Designing a nanobody against a type II acyl carrier protein from Actinomycetes

Target sequence: MTQAPLDVRAQTARLVVEVVTEILPGVDPQLIGGKRHLKDLGADSVDRVEIIAALLDRTRVDAPMSDFSDLPDIDSLIDFLSGAPR

Starting nanobody, numbered sequentially rather than by an antibody scheme: EVQLVESGGGLVQPGGSLRLSCAASGRTSSIQLMGWFRQAPGQEREFVALIYVGSGSPDYSDSAKGRFTISRDNAKNTVYLQMNSLKPEDTGVYFCAAFVDDGRFKFYWGQGTQVTVSS

Structure prediction before any mutation:
Amino acid sequence: MTQAPLDVRAQTARLVVEVVTEILPGVDPQLIGGKRHLKDLGADSVDRVEIIAALLDRTRVDAPMSDFSDLPDIDSLIDFLSGAPR
Amino acid sequence: EVQLVESGGGLVQPGGSLRLSCAASGRTSSIQLMGWFRQAPGQEREFVALIYVGSGSPDYSDSAKGRFTISRDNAKNTVYLQMNSLKPEDTGVYFCAAFVDDGRFKFYWGQGTQVTVSS
Repeated sequence: MTQAPLDVRAQTARLVVEVVTEILPGVDPQLIGGKRHLKDLGADSVDRVEIIAALLDRTRVDAPMSDFSDLPDIDSLIDFLSGAPR
Repeated sequence: EVQLVESGGGLVQPGGSLRLSCAASGRTSSIQLMGWFRQAPGQEREFVALIYVGSGSPDYSDSAKGRFTISRDNAKNTVYLQMNSLKPEDTGVYFCAAFVDDGRFKFYWGQGTQVTVSS
């Protein structure tokens, strides 16, 4: 299977929304996804590092934070987290 | 609650070296990672280096790679940033940061230490 099962991806997407809204409480949760980058939601570099650190902690994904620097959008972030080894 | 205290900043000539220290106190057993950010006047705070407490694995920004080394004292909740080959663009306030698993998604921050690279 080249992508994570649908329910794992849905769980990961929900977690991303949860973490982003906690760190950026003014963001409309419906905007957290798709082809948007976290910086498009107003996340500065500290916010983005905080978001990635929280997501790695919650998902238990074994990946360095630098693997996330080239991800172009939130869909890619969700795909990476849901497909990565734990 | 975690408290972070930085030290080791100062004035240095281009090409020089400095070693920053950050001592963590309080509920330190839950610290997942520690590291350094910096802020120049009029700029946003930027990532410099992080170290994962469990594995000891470091992670660096592009500007830090090859010049800076982050390390952690095994016996203490202290991280160090060895900064070599310093350049004027490295000037700024260097903040220690710690991420803890306590139900919060934010870093704890120190008050910062000034680094000035000038001839």

All structures here are computed, and every effect on binding is a prediction from the modelled interface rather than a measurement.

1. Against the target, the F107Y candidate is predicted to perform worse than the template, the best design so far, which here is the starting nanobody. The binder's F107, in CDR3, rests against V49 and E50 on a target helix, whereas the tyrosine version has no reliable pose. The added hydroxyl may be hard to accommodate there, and phenylalanine stays.

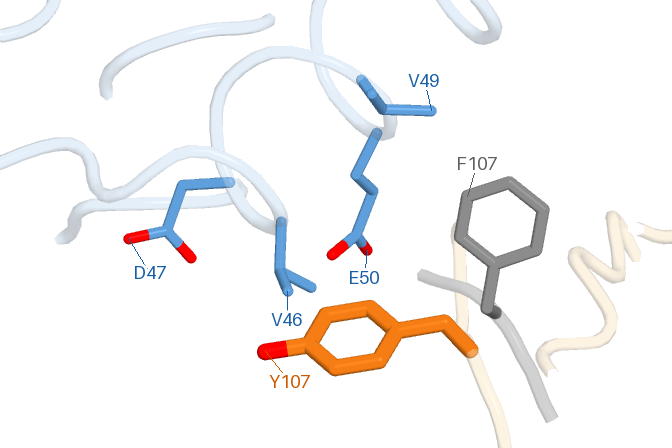
F107Y beside target V46, D47, V49 and E50, with the old side chain in gray, the new one in orange and the target's residues in blue. Only one of the repeated predictions is pictured each time, with dashes for its possible hydrogen bonds; some don't hold up in repeat predictions, and the text doesn't count them.

2. When F107V is introduced into the template, predicted binding holds steady. Valine keeps the contact with target E50 but loses V49. Other binder residues adjust: F99 trades target A54 and D57 for V49, and F105 trades V19 for A53. This repacking may compensate for the smaller nonpolar side chain. The template is unchanged.

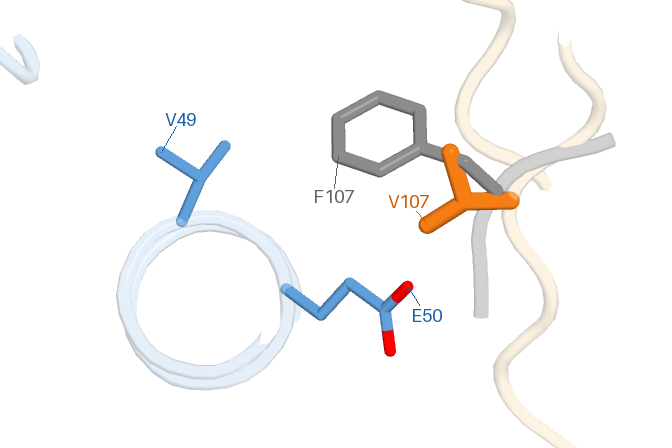
F107V with target V49 and E50.

3. Within the binder, the K106Y replacement leaves predicted affinity about the same. This CDR3 lysine forms a salt bridge with target E50, while tyrosine makes no lasting contact. The bridge therefore seems dispensable in this design, as can happen when charged groups are nearly as well satisfied by water. The template keeps its lysine.

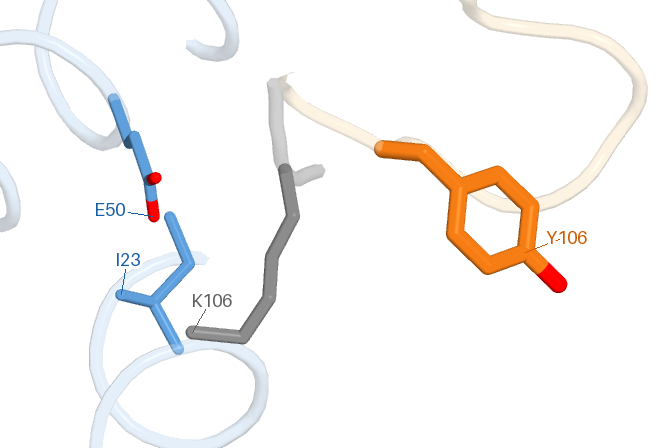
K106Y with target I23 and E50.

4. F99H appears in the model to improve binding. In CDR3, phenylalanine lies against target A53, A54 and D57, whereas histidine only grazes D57. Elsewhere, the binder's K106 gains a salt bridge to target D47. A smaller, more polar ring may suit the acidic neighbor and let the loop settle differently, though the local contacts alone do not explain the gain. This candidate becomes the template.

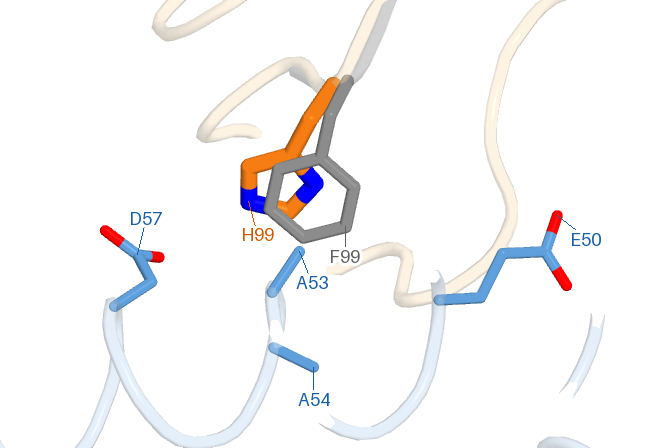
F99H with target E50, A53, A54 and D57.

5. The F105Y candidate is expected to perform on a par with the template. The binder's F105, also in CDR3, covers target V19, E22, I23, A54 and R58. Tyrosine retains E22, I23 and A54, loses V19, and now hydrogen-bonds to R58. The polar bond plausibly offsets the lost packing, and the replacement is not carried forward.

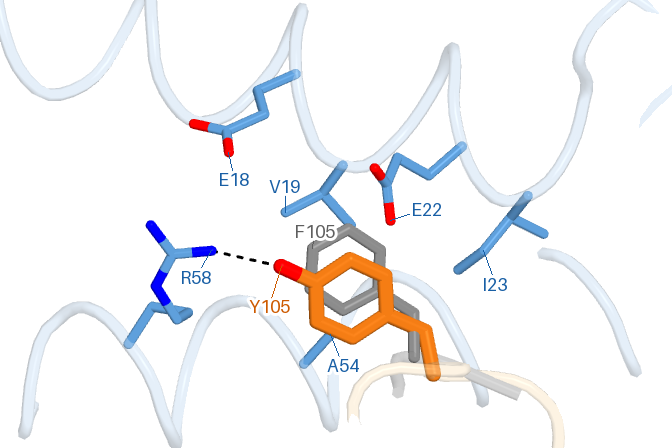
F105Y with target E18, V19, E22, I23, A54 and R58.

6. With D59S in the template, computed binding changes little. The CDR2 aspartate sits against target P64 and M65 and hydrogen-bonds to the M65 backbone and to both the backbone and side chain of S66. Serine keeps only the M65 bond. Elsewhere the binder's E44 loses a hydrogen bond to the target S45 backbone, while binder Q32 meets target D57, and binder H99 touches target A54 and bonds to D57. These shifts may balance out, and aspartate stays.

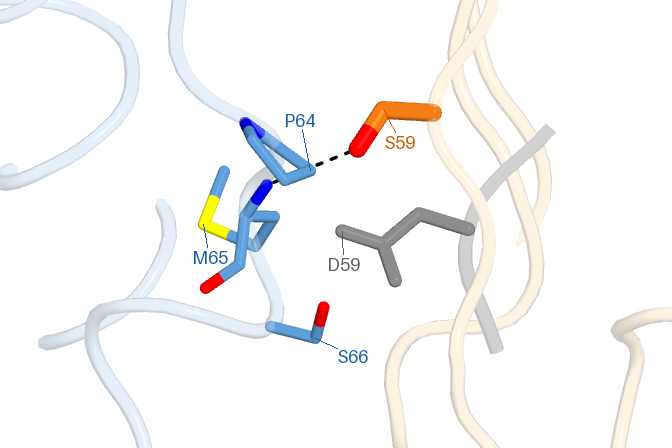
D59S with target P64, M65 and S66.

7. The Y52L replacement does not appreciably alter modelled affinity. In the template this CDR2 tyrosine only brushes target L56 and A63, and leucine finds no stable contact. There is apparently little to lose at this position, and the template remains as it is.

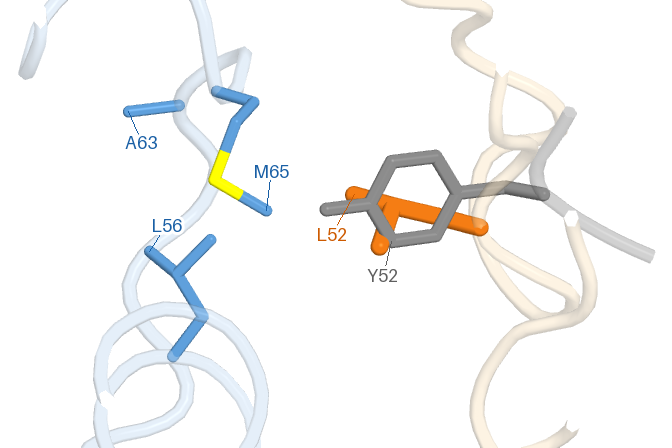
Y52L with target L56, A63 and M65.

8. K106F is predicted to impair binding. The template's lysine now lies against target I23 and forms salt bridges with D47 and E50. Phenylalanine cannot pair with these acids, and the candidate has no dependable pose. Tyrosine was tolerated here before H99 arrived, so the lysine may matter more in this template, although the two aromatic residues are not compared on equal terms. Lysine is retained.

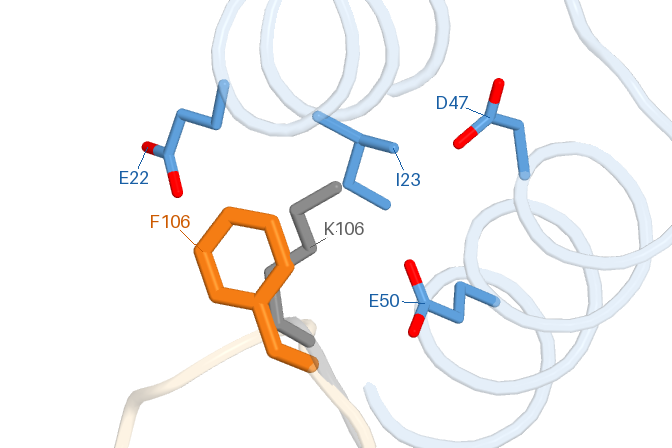
K106F with target E22, I23, D47 and E50.

9. The candidate carrying both F105V and F107N is predicted to perform far worse than the template. The binder's F105 spans the target patch from V19 to R58. Its F107 rests on target V49, E50 and A53 and hydrogen-bonds to E50 through the backbone. With both rings gone, the model cannot place the binder with confidence. Loss of nonpolar surface is a likely cause, but the blame cannot be divided, and neither replacement is kept.

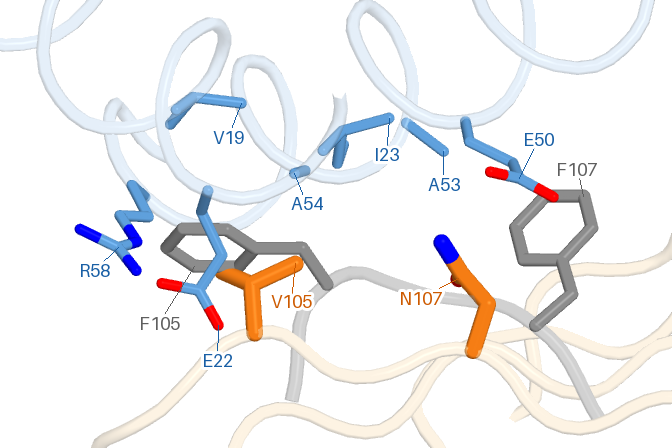
F105V and F107N with target V19, E22, I23, E50, A53, A54 and R58.

10. When D101Y and K106N are introduced together, predicted binding declines. The binder's D101, in CDR3, sits close to the like-charged target D57, so neutralizing it could in principle help. Asparagine at 106, however, lacks the charge that pairs lysine with target D47 and E50. The pose is uncertain and the two effects cannot be separated, so the template stands.

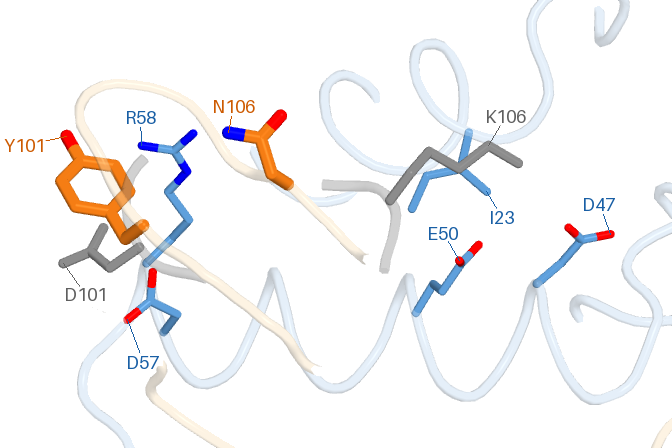
K106N and D101Y, laid onto the earlier design's pose, with target I23, D47, E50, D57 and R58.

11. Within the binder, G103V leaves computed affinity essentially unchanged. This CDR3 glycine has no persistent contact with the target, and valine only skims target E22 and R58. The position seems to lie at the rim of the interface, where a small side chain fits but adds little. Glycine stays.

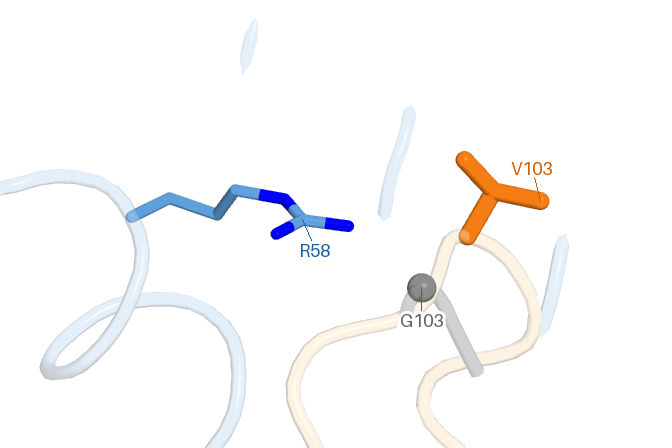
G103V with target R58.

12. D59E combined with F107S appears in the model to weaken binding. Glutamate lengthens the side chain that bonds to target M65 and S66, while serine removes the ring lying on target V49, E50 and A53. No trustworthy pose emerges. Either replacement could be responsible, and both are dropped.

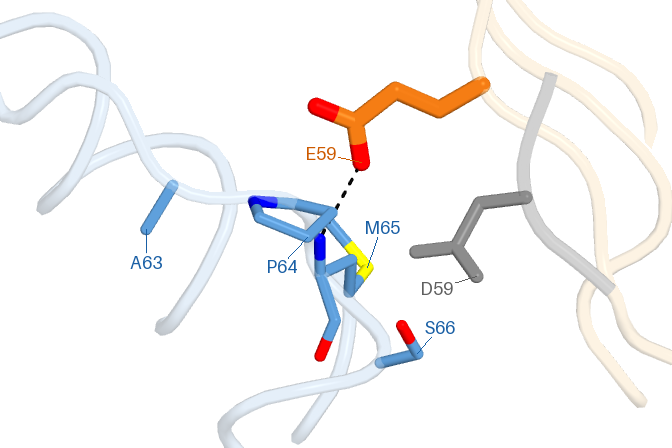
D59E with target A63, P64, M65 and S66.

13. Against the target, the F107T candidate is expected to perform worse than the template. Phenylalanine's packing on target V49, E50 and A53 gives way to an unresolved pose. Threonine resembles valine in shape but carries a hydroxyl, as tyrosine does. Taken together, these results suggest a preference for a nonpolar side chain, with the caution that valine and tyrosine were tried in the earlier template. F107 remains.

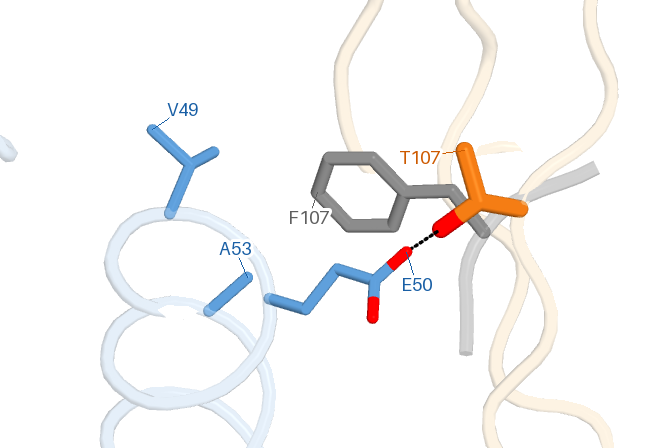
F107T with target V49, E50 and A53.

14. When K106L enters the template, predicted binding falls sharply. Leucine could in principle mimic lysine's packing on target I23, but it offers no charge to D47 or E50, and the binder has no convincing pose. As with phenylalanine, a nonpolar group beside these acids seems to suit this template poorly. The contacts do not explain why leucine fares so much worse, and lysine stays.

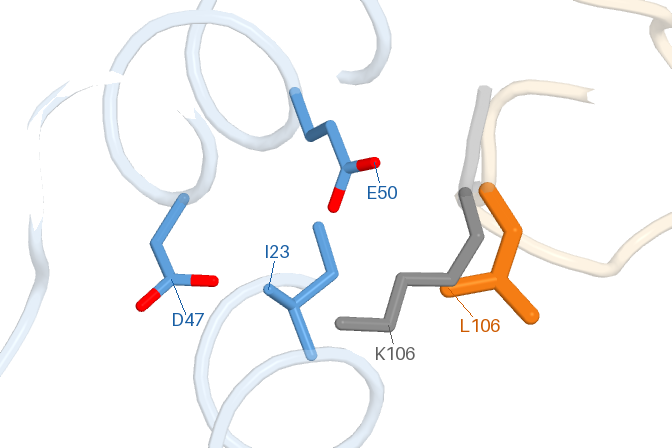
K106L with target I23, D47 and E50.

15. The D59W replacement has little effect on predicted affinity. Tryptophan gives up the aspartate's hydrogen bonds to target M65 and S66, but still rests on P64 and M65 and extends to L56. Broader nonpolar contact seems to substitute for the polar bonds. The template is unchanged.

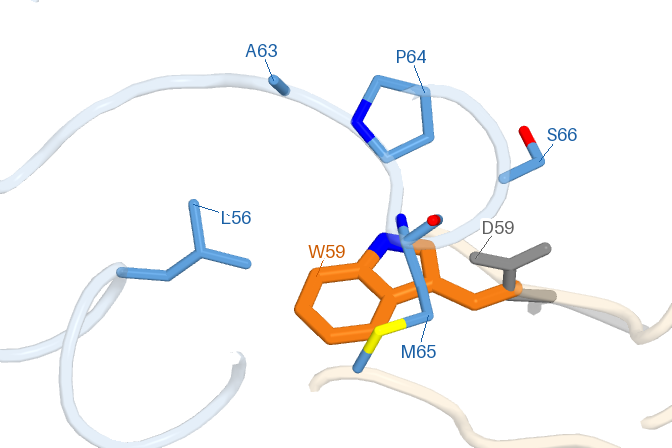
D59W with target L56, A63, P64, M65 and S66.

16. D59I is computed to impair binding. The aspartate's contacts with target P64, M65 and S66 give way to an uncertain pose. Isoleucine has neither serine's ability to hydrogen-bond nor tryptophan's reach, which may be why it fares worse than both, though there is no pose to confirm this. Aspartate is kept.

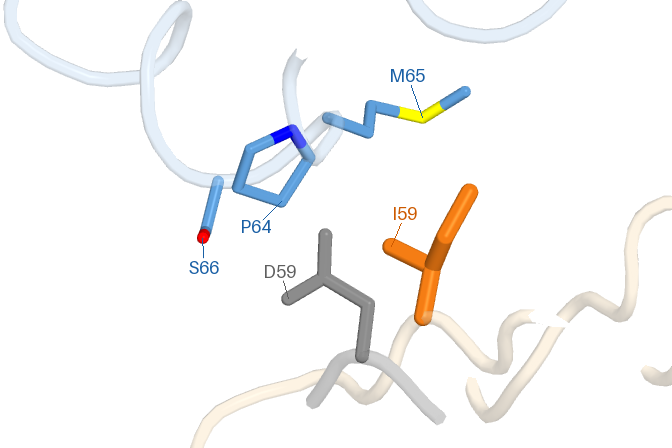
D59I with target P64, M65 and S66.

17. The Q32F candidate is predicted to perform far better than the template. The CDR1 glutamine has no consistent target contact, whereas phenylalanine lies against target L56 and D57. The binder's Y52 also settles on L56, and its H99 contacts target A54 and hydrogen-bonds to D57. The ring probably covers exposed nonpolar surface and steadies its neighbors. The gain comes despite the loss of the bond from binder E44 to target S45 and the bridge from binder K106 to target D47. This candidate becomes the template.

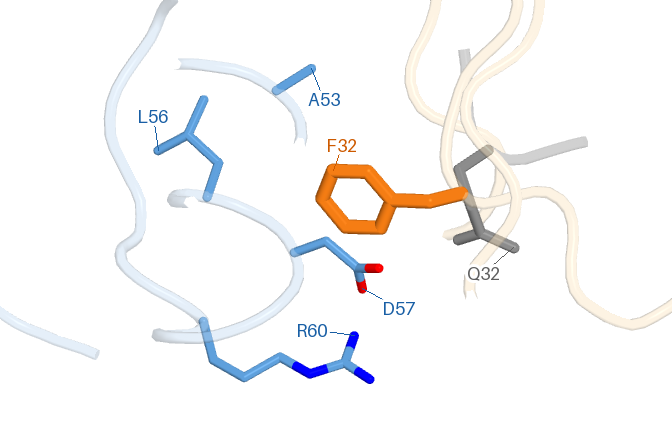
Q32F with target A53, L56, D57 and R60.

18. When Y52R and D101S are introduced together, predicted binding improves. Arginine exchanges tyrosine's packing on target L56 for a hydrogen bond to the backbone of A63, in a target loop. Serine gives up the aspartate's salt bridge to target R60, but replaces its like-charge encounter with target D57 by a hydrogen bond. Both replacements make the binder less negative, which may suit this acidic surface, but neither can be credited alone. Both are carried forward.

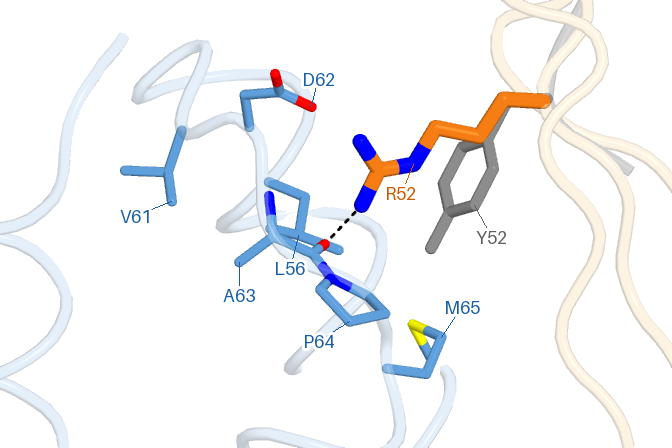
Y52R with target L56, V61, D62, A63, P64 and M65.

The best design overall carries Q32F, Y52R, F99H and D101S. It is predicted to bind far better than the starting nanobody, and its interface is modelled with confidence.

Final sequence: EVQLVESGGGLVQPGGSLRLSCAASGRTSSIFLMGWFRQAPGQEREFVALIRVGSGSPDYSDSAKGRFTISRDNAKNTVYLQMNSLKPEDTGVYFCAAHVSDGRFKFYWGQGTQVTVSS

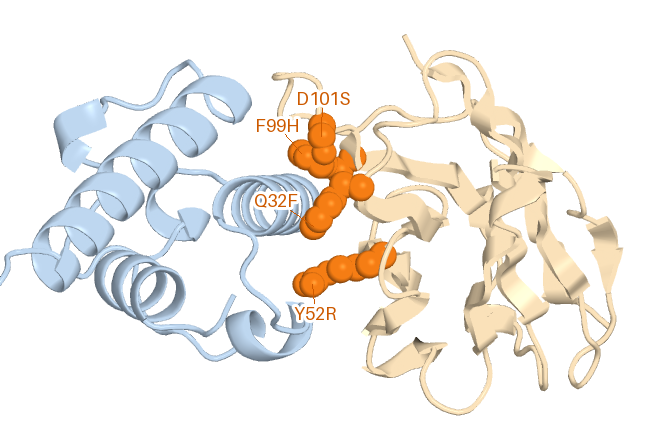
The final complex, with the target in pale blue, the binder in pale orange and the side chains that differ from the start as orange spheres.

The predictions favor a binder that lays nonpolar side chains along the target helix running from S45 to R58. At one end, the framework residues F37, R45 and W109 surround target V46, with F37 also reaching V49 and R45 making a backbone hydrogen bond to S45. In the middle, binder F107 covers target V49, E50 and A53, and binder L33 also meets A53. Binder F105 bridges from target A54 and R58 to the neighboring helix at E18, V19, E22 and I23, and tyrosine serves about as well there. At the far end, phenylalanine at binder position 32, against target L56 and D57, gives the largest predicted gain from a single replacement.

Around target D57, the predictions favor compact polar partners: histidine at binder position 99 and serine at 101, the latter supported only together with arginine at 52. Lysine is favored at binder position 106, although in the final model it rests on target I23 and E50 without a salt bridge, so its value may not lie in any one ion pair. Near target P64 and M65, binder position 59 accepts a short hydrogen-bonding side chain or a broad tryptophan ring, while position 103 seems peripheral.

The predictions argue against tyrosine or threonine at binder position 107, leucine or phenylalanine at 106, isoleucine at 59, and removing the rings at 105 and 107 together.